# A nanobody interface on an N-acetyltransferase from Ureibacillus thermophilus

## The chemical problem of the site

The site combines three surfaces. One helix carries acidic residues, among them target Glu40, Glu47 and Asp50. Beside it, strand residues such as Ile79, Phe81 and Tyr94 offer a greasier, partly aromatic patch. The remaining edge mixes charges, with Lys91 and Arg157 close to Glu129, Glu153 and Glu154. A binder therefore had to answer negative charge, cover nonpolar surface and handle both signs of charge.

The target is an N-acetyltransferase, possibly a single domain of it, from an enzyme class that moves acetyl groups onto amines.

Target sequence: MFLGCMTMNKEVIVKINRLMLESMTDDEIRTLIMNASDLELKNAYSEMLDSCMNDVVNRVWYSPWKVVLGSSKEQIGSIGFKGTPINRSVKIGYNIDSPYEGNGYATEDGKGLIEWAFAQQDVLFIEAETAADNAASMRILEKLEFKPNGTREEGLRFIKEKIK

The binder was a nanobody. Its residues are numbered sequentially along the chain, not by an antibody scheme.

Starting binder sequence: EVQLVESGGGLVQAGGSLGLSCSASGLTFSSRSMGWYRQAPGKQREFVARISTRGSTKYADTVKGRFTISRDNAKNTVYLQMNSLKPEDTAVYYCSSSGWLSNPYWGQGTLVTVSS

Predicted structure:
Amino acid sequence: MFLGCMTMNKEVIVKINRLMLESMTDDEIRTLIMNASDLELKNAYSEMLDSCMNDVVNRVWYSPWKVVLGSSKEQIGSIGFKGTPINRSVKIGYNIDSPYEGNGYATEDGKGLIEWAFAQQDVLFIEAETAADNAASMRILEKLEFKPNGTREEGLRFIKEKIK
Amino acid sequence: EVQLVESGGGLVQAGGSLGLSCSASGLTFSSRSMGWYRQAPGKQREFVARISTRGSTKYADTVKGRFTISRDNAKNTVYLQMNSLKPEDTAVYYCSSSGWLSNPYWGQGTLVTVSS
């Protein structure tokens, strides 16, 4: 047993019904960076990787998570957090790839990530936001029982409180 | 509707300074990393500067020390202060907003011309 083995990235796996949510390793994020065709998306993934490497203890809050079909092990999307908890609140986001849209997967992976987040120490609220032109995202947040939060001039903001 | 609107472009002499701004609407500005990119005639669009939701910044090597990106979350605005401008800085400058794991948004651009 070597100290180098203890420096490997800690992965988190959450199993839900037909899906598995798996936090990405640094190498998986590097693959996202390499394959991104949009410059801003490439830099967004680079920002995520930098955060993971600079704050290893909290990497689960910075890294994308893969959304994987349990049956085929095929990745169908991404989900995760937009940073560490602040004021006992975390922000989430998600994306389901086009071929897999309309199957309820975003609602299922959302439920799983929400349950995992509320199980963590000091997480009492989960926030989400969506762009004004993203009706599909609004529908998912409704299904996940998020409630509107605050004024709408900067887009659509939503919040969910931990049950008791 | 999401809109990113750049302003502040124009003609400036080499060695001069120019401030760009980008106003965002239809999105939660404080929850998004913001960036500036540029495209000179006949060239590919290139990275200039980026600022995270927590204020951390990154710059292209060609602009470090001369350009400063900043944000004002209360005004939903990201800025690019450009000092010591060179003719090579002539380009259309684009504002960008990072989507979380998804589609980024882009402005229409503002032209900066630096004369010798």
């Amino acid at each position: 047993m070597f100290l180098g083995c203890m420096t490997m990235n800690k992965e988190v796996i959450v199993k839900i019904n037909r899906l598995m949510l798996e936090s990405m390793t640094d190498d998986e994020i590097r693959t996202l960076i390499m394959n991104a065709s949009d410059l801003e998306l490439k830099n967004a993934y680079s920002e995520m990787l930098d955060s993971c490497m600079n704050d290893v203890v909290n990497r689960v809050w910075y890294s994308p998570w893969k959304v994987v079909l349990g049956s085929s092990k095929e990745q169908i999307g991404s989900i995760g957090f937009k940073g560490t908890p602040i004021n006992r609140s975390v922000k989430i986001g998600y994306n389901i790839d086009s071929p897999y849209e309309g199957n309820g997967y975003a609602t299922e992976d959302g439920k799983g990530l929400i349950e995992w987040a509320f199980a963590q120490q000091d997480v009492l609220f989960i926030e989400a936001e969506t762009a004004a032109d993203n009706a599909a995202s609004m529908r998912i947040l409704e299904k996940l029982e998020f409630k509107p939060n605050g004024t709408r001039e900067e887009g659509l903001r939503f919040i969910k409180e931990k049950i008791k | 509707e999401v809109q990113l609107v750049e302003s502040g472009g124009g003609l400036v002499q080499a060695g001069g300074s120019l401030g760009l701004s980008c106003s965002a609407s239809g999105l939660t500005f404080s929850s998004r990393s913001m960036g500036w990119y540029r495209q000179a005639p006949g060239k590919q669009r290139e990275f200039v500067a980026r600022i995270s939701t927590r204020g951390s910044t990154k710059y292209a090597d060609t602009v470090k020390g001369r350009f400063t990106i900043s944000r004002d979350n209360a005004k939903n605005t990201v800025y690019l202060q450009m000092n010591s401008l060179k003719p090579e800085d002539t380009a259309v400058y684009y504002c960008s907003s990072s989507g979380w794991l998804s589609n980024p948004y882009w402005g229409q651009g503002t032209l900066v011309t630096v004369s010798s």

In the starting model, binder Arg50 in CDR2 formed salt bridges with Glu40 and Glu47, while Trp100 and Leu101 in CDR3 covered the strands. The structures and the binding outcomes alike were computed, and no experiment supports either.

## CDR3 over the strands and the acidic helix

Trial 1 combined Ser52→Pro in CDR2 + Leu101→Ile in CDR3. Binding to the target, given these edits, was predicted to stay level, and the starting design remained the running best. Pro52 kept the light touch on Glu47 that Ser52 had made. Leu101 had packed against Tyr45, Met48, Pro64, Ser78 and Ile79, whereas Ile101 packed only on Gly93. Elsewhere, Ser31 exchanged a hydrogen bond to Lys91 for one to Glu129, and Arg32 lost its salt bridge with Glu129. Isoleucine is as nonpolar as leucine and similar in size, which may be why the change was tolerated.

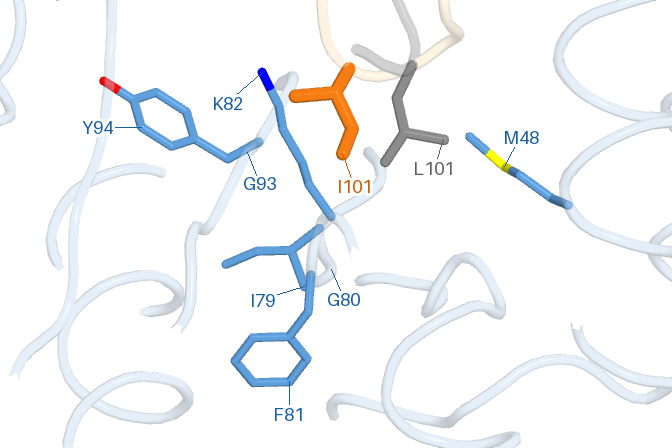
Close-up of Leu101→Ile, with the old side chain in gray, the new one in orange and target residues, including Met48, Ile79, Phe81 and Tyr94, in blue. These views use one predicted model apiece and draw its polar contacts as dashes; the description keeps to bonds found in a majority of the models.

Trial 2 tested Pro104→Tyr + Tyr105→Asn, neighbors near the end of CDR3. Together these edits were predicted to disfavor binding strongly, and the running best was unchanged. Pro104 had rested against Asp38 and Glu40, and Tyr105 against Ala131. No reliable placement emerged for the variant, so its new contacts cannot be read. Tyrosine is much bulkier than proline and may have crowded the helix, but the pair does not show which edit did the harm.

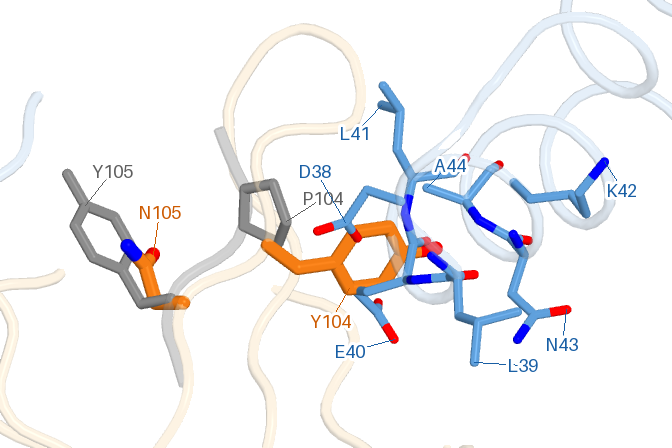
Close-up of Pro104→Tyr + Tyr105→Asn, laid onto the earlier design's pose, near target Asp38, Glu40 and Leu41.

Trial 3 made two glycines, Ser33→Gly in CDR1 + Ser96→Gly in CDR3. The variant was predicted to underperform the running best by a wide margin and was not carried forward. Ser33 had hydrogen-bonded to Glu47, and Ser96 had both hydrogen-bonded to Glu40 and packed on it. The model of the variant was too uncertain to interpret. Glycine has no side chain with which to replace those hydrogen bonds, a likely reason for the loss, though the two positions were not separated.

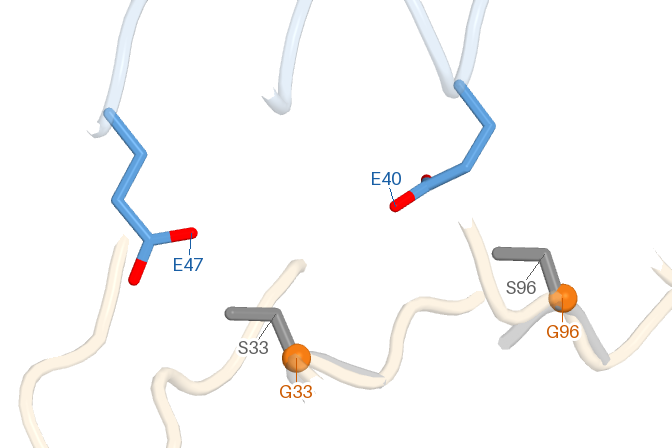
Close-up of Ser33→Gly + Ser96→Gly, laid onto the earlier design's pose, with target Glu40 and Glu47.

## CDR1 and CDR2 at the charged edges

Trial 4 paired Ser31→Asp in CDR1 + Ser56→Arg in CDR2. Binding to the target, given these edits, was predicted to rise, and the variant became the running best. Ser31 had hydrogen-bonded to Lys91. Asp31 formed a salt bridge with that lysine and packed on both it and Glu129. Position 56 went from no steady contact to a light touch on Ser51. Ser30 also gained a hydrogen bond to Arg157, while Thr28 lost a backbone hydrogen bond with Glu154. Opposite charges at Asp31 and Lys91 plausibly helped, but Arg56 came along and its share is unknown.

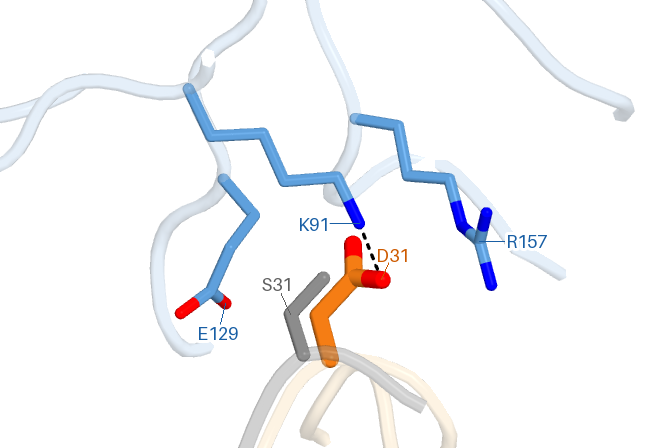
Close-up of Ser31→Asp, with target Lys91, Glu129 and Arg157.

Trial 5 joined Ser52→Arg in CDR2 + Tyr105→Glu in CDR3. These edits were predicted to disfavor binding to the target heavily, so the running best stood. Ser52 had only grazed Glu47. Tyr105 had packed on Ala131 and hydrogen-bonded to Asp133. The variant could not be placed dependably. Glu105 would have brought negative charge toward Asp133, one possible cause. Arg52, by contrast, should have suited Glu47 by charge, so charge alone gives no reason to blame it.

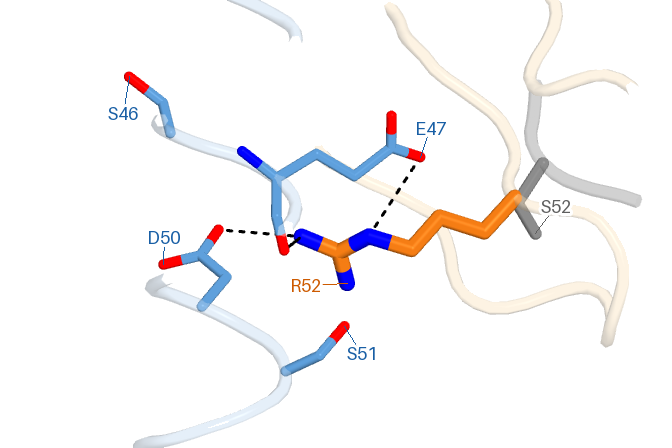
Close-up of Ser52→Arg, with target Ser46, Glu47, Asp50 and Ser51.

Trial 6 replaced two CDR2 arginines, Arg54→Asn + Arg56→His. The variant was predicted to parallel the running best, which was kept. Arg54 had packed on Ile86 and Arg56 had lightly met Ser51; neither replacement held a steady contact. Lys58 also lost a salt bridge with Asp50, while Ser98 gained a hydrogen bond to Glu40 and Pro104 gained packing on Leu41. The two arginines had engaged little in this model, so there may have been little to lose.

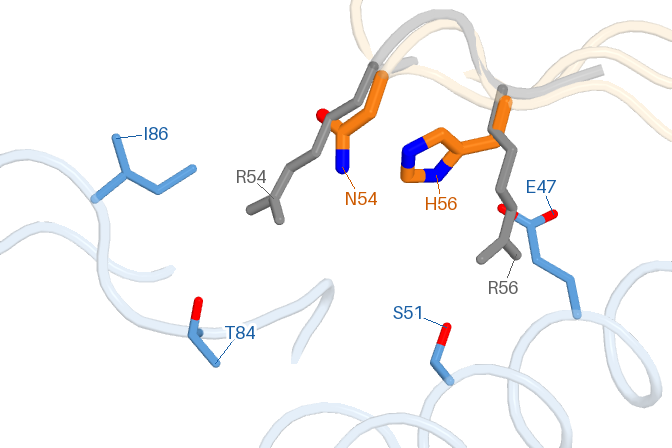
Close-up of Arg54→Asn + Arg56→His, with target Glu47, Ser51, Thr84 and Ile86.

## Arginines facing target glutamates

Trial 7 brought in Arg50→Tyr in CDR2 + Leu101→Glu in CDR3. Binding to the target, given these edits, was predicted to drop sharply, and the running best did not change. Arg50 had bridged Glu40 and Glu47 while packing on Asn43 and Ala44, and Leu101 had lain against Gly93. No trustworthy interface was modelled afterward. Tyrosine has no positive charge to offer the two glutamates, which may explain part of the fall. Glu101, a charged residue in place of a nonpolar one, may have contributed too.

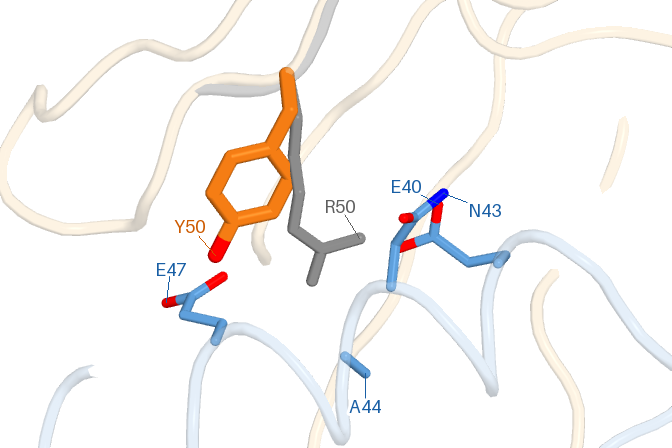
Close-up of Arg50→Tyr, laid onto the earlier design's pose, with target Glu40, Asn43, Ala44 and Glu47.

Trial 8 changed the same arginine alongside a CDR3 serine, as Arg50→Leu + Ser98→Trp. The pair was predicted to be strongly unfavorable for binding, and it was set aside. Arg50 had made the contacts just described, and Ser98 had brushed Glu40 and Ala44. Again the variant's position remained unresolved. Leucine, like tyrosine, cannot form a salt bridge with Glu40 or Glu47. The much larger Trp98 could also have been at fault, and this trial cannot divide the blame.

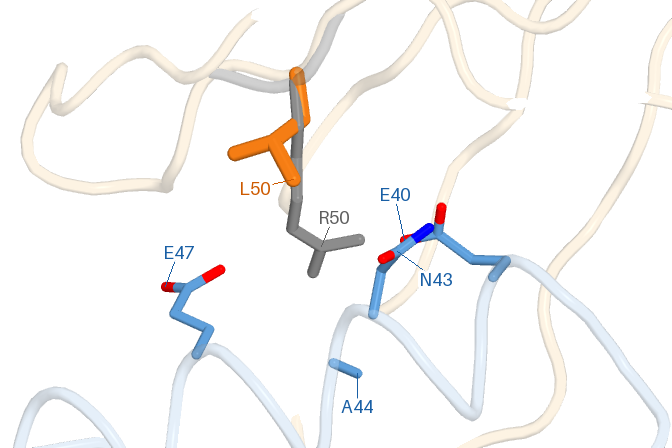
Close-up of Arg50→Leu, laid onto the earlier design's pose, with target Glu40, Asn43, Ala44 and Glu47.

Trial 9 made a single CDR1 edit, Arg32→Tyr. The variant's predicted binding matched that of the running best, which stayed in place. Arg32 had formed a salt bridge with Glu129; Tyr32 had no steady contact. Asp31 now sat near Glu129, a pairing of like charges, and Gly26 lost a backbone hydrogen bond with Ala132. On the other side of the balance, Arg50 gained packing on Glu40 and Ser98 a hydrogen bond to it. Those gains may have offset the lost salt bridge.

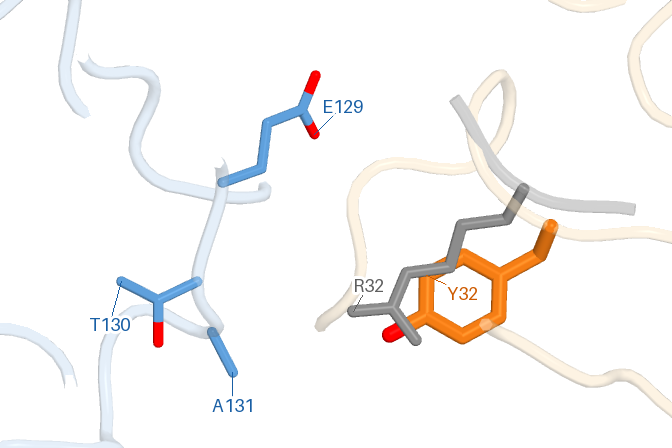
Close-up of Arg32→Tyr, with target Glu129, Thr130 and Ala131.

## Position 52 and the end of CDR3

Trial 10 introduced Ser52→Asn in CDR2 + Ser102→Glu in CDR3. Binding to the target, given these edits, was predicted to rise, and both entered the running best. Ser52 had barely met Glu47, whereas Asn52 hydrogen-bonded to it and packed on it. Glu102 replaced a serine without steady contact and lay close to Glu129, where like charges should repel. Ser98 also gained a hydrogen bond to Glu40 and packing on it. Asparagine's larger polar side chain offers a reasonable explanation, but the edits were not tested apart.

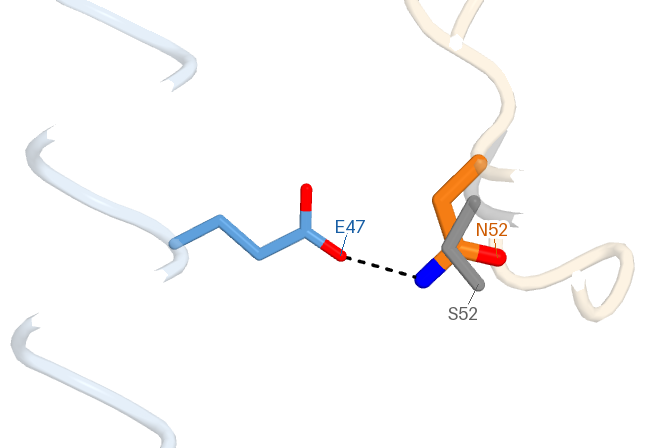
Close-up of Ser52→Asn, with target Glu47.

Trial 11 was the single edit Tyr105→Phe in CDR3. It was predicted to favor binding to the target, and it was carried forward. Tyr105 had packed on Ala131 and hydrogen-bonded to Asp133, but Phe105 kept no steady contact. Elsewhere, Trp100 gained packing on Ser78 and Tyr94 and lost Pro64, while Leu101 gained Pro64. Thr28 lost contact with Arg157, and Arg32 lost its salt bridge with Glu129. The improvement belongs to this edit alone, yet the contacts at position 105 do not explain it.

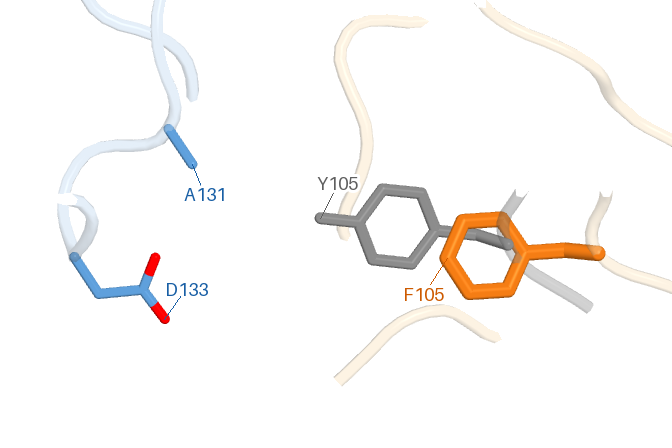
Close-up of Tyr105→Phe, with target Ala131 and Asp133.

## The CDR3 serines at Glu40

Trial 12 altered both serines, Ser96→Arg + Ser98→Asp. The variant was predicted to fall far short of the running best, which was retained. Each serine had hydrogen-bonded to Glu40 and packed on it. With the edits, no pose was secure enough to show what replaced those contacts. Asp98 would have set a negative charge near Glu40, a probable source of repulsion. Arg96 had the suitable charge but far more bulk, and its own effect remained hidden.

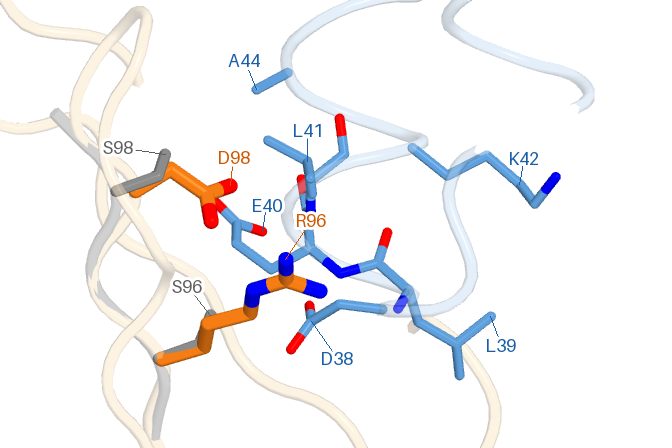
Close-up of Ser96→Arg + Ser98→Asp, laid onto the earlier design's pose, near target Asp38, Glu40 and Ala44.

Trial 13 took up one of these positions alone, with Ser98→Pro. Binding to the target, given this edit, was predicted to drop steeply, and the running best was kept. Ser98 had again supplied a hydrogen bond to Glu40 and packing on it, and the variant yielded no dependable interface. Proline's side chain has no polar group to restore that hydrogen bond, which may account for the loss. Here the fall could be assigned to position 98 itself.

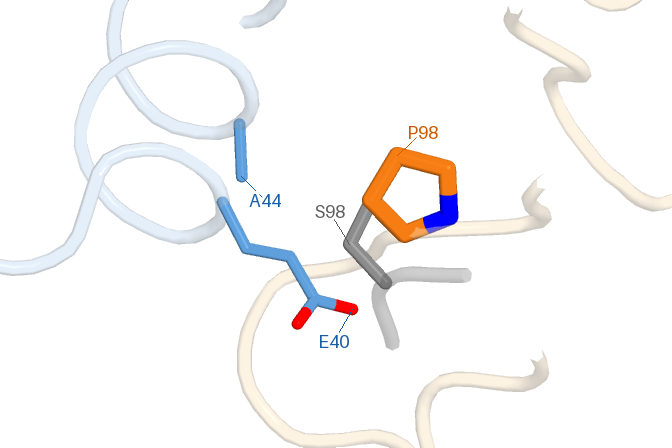
Close-up of Ser98→Pro, with target Glu40 and Ala44.

## The outer contacts of CDR2, CDR3 and CDR1

Trial 14 joined Arg54→Tyr in CDR2 + Pro104→Lys in CDR3. The edits were predicted to disfavor binding by a large margin, and neither was adopted. Arg54 had packed on Gly83 and Ile86, and its side chain had hydrogen-bonded to both the backbone and side chain of Thr84. Tyr54 kept only the bond to that backbone and packed on Tyr62. Lys104 gained a salt bridge with Asp38 but lost Pro104's packing on Asp38 and Leu41. The whole binder shifted, and Arg50 lost its salt bridge with Glu40. Losing that charge pairing may have outweighed the new one.

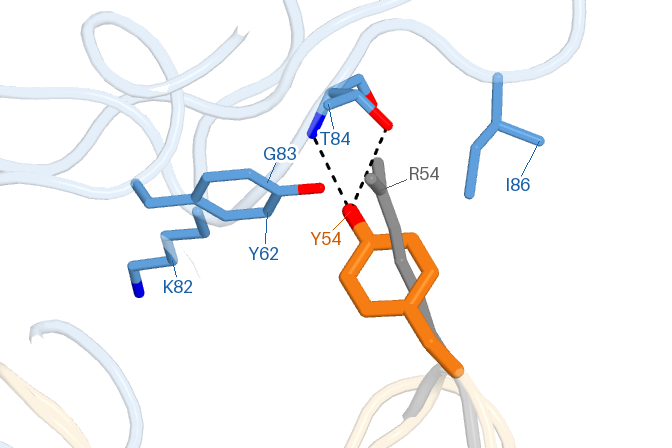
Close-up of Arg54→Tyr, with the old binder laid onto the new pose and target Tyr62, Gly83, Thr84 and Ile86 shown.

Trial 15 combined Ser30→Val in CDR1 + Lys58→Tyr in CDR2. The variant was predicted to underperform the running best badly, leaving that design in place. Ser30 had hydrogen-bonded to Glu153 and Arg157, but Val30 only skimmed Arg157. Lys58 had touched Asp50 lightly, while Tyr58 packed on Glu47. Arg56 gained a salt bridge with Asp50, but Arg50 lost packing on Glu40. Valine's nonpolar side chain cannot hydrogen-bond, which probably mattered, although Tyr58 may have shared in the effect.

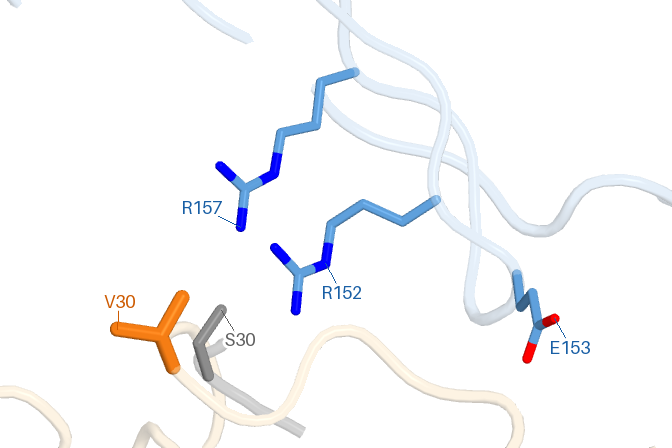
Close-up of Ser30→Val, with target Arg152, Glu153 and Arg157.

## The overall best design

The best design was the one reached with Tyr105→Phe. It carried Ser31→Asp, Ser52→Asn, Ser56→Arg, Ser102→Glu and Tyr105→Phe, and its predicted binding was far better than that of the start.

Final binder sequence: EVQLVESGGGLVQAGGSLGLSCSASGLTFSDRSMGWYRQAPGKQREFVARINTRGRTKYADTVKGRFTISRDNAKNTVYLQMNSLKPEDTAVYYCSSSGWLENPFWGQGTLVTVSS

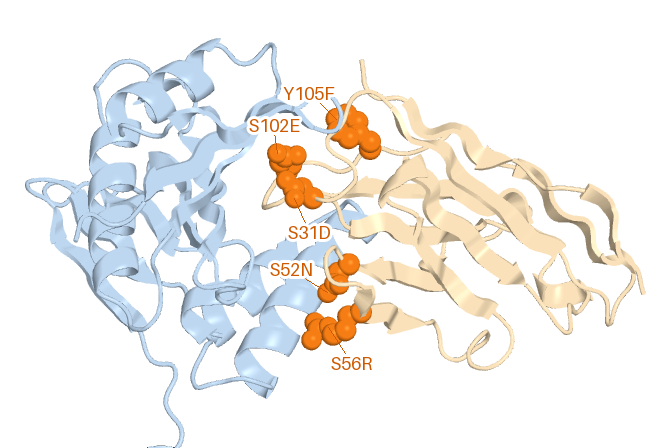
The whole final complex, with the target in pale blue, the binder in pale orange and the side chains that differ from the start as orange spheres.

## What this target wants from a binder

The predictions favored a positive side chain at binder position 50, facing target Glu40 and Glu47. Both uncharged replacements fell sharply, though each had a partner edit. At position 98 they favored a small polar residue beside Glu40: proline failed there alone, and aspartate and tryptophan failed in pairs. Serine also looked best at 96, on paired evidence only.

Trp100 covered the strand patch throughout and was never tested. Its neighbor at 101 appeared to need a nonpolar side chain, since isoleucine was tolerated and glutamate came with a large loss. Proline at 104 was best left alone, as tyrosine and lysine both accompanied steep falls.

At the charged edge, aspartate at 31 suited Lys91, and serine at 30 suited Glu153 and Arg157. Asparagine at 52 suited Glu47, while arginine there came with a loss. Phenylalanine at 105 was favored on its own, for reasons the contacts leave open. Arg32 seemed replaceable, and the benefits of Arg56 and Glu102 remained unproven. Above all, the predictions advise against giving up the polar and charged contacts to Glu40 and Glu47, or adding negative charge beside Glu40.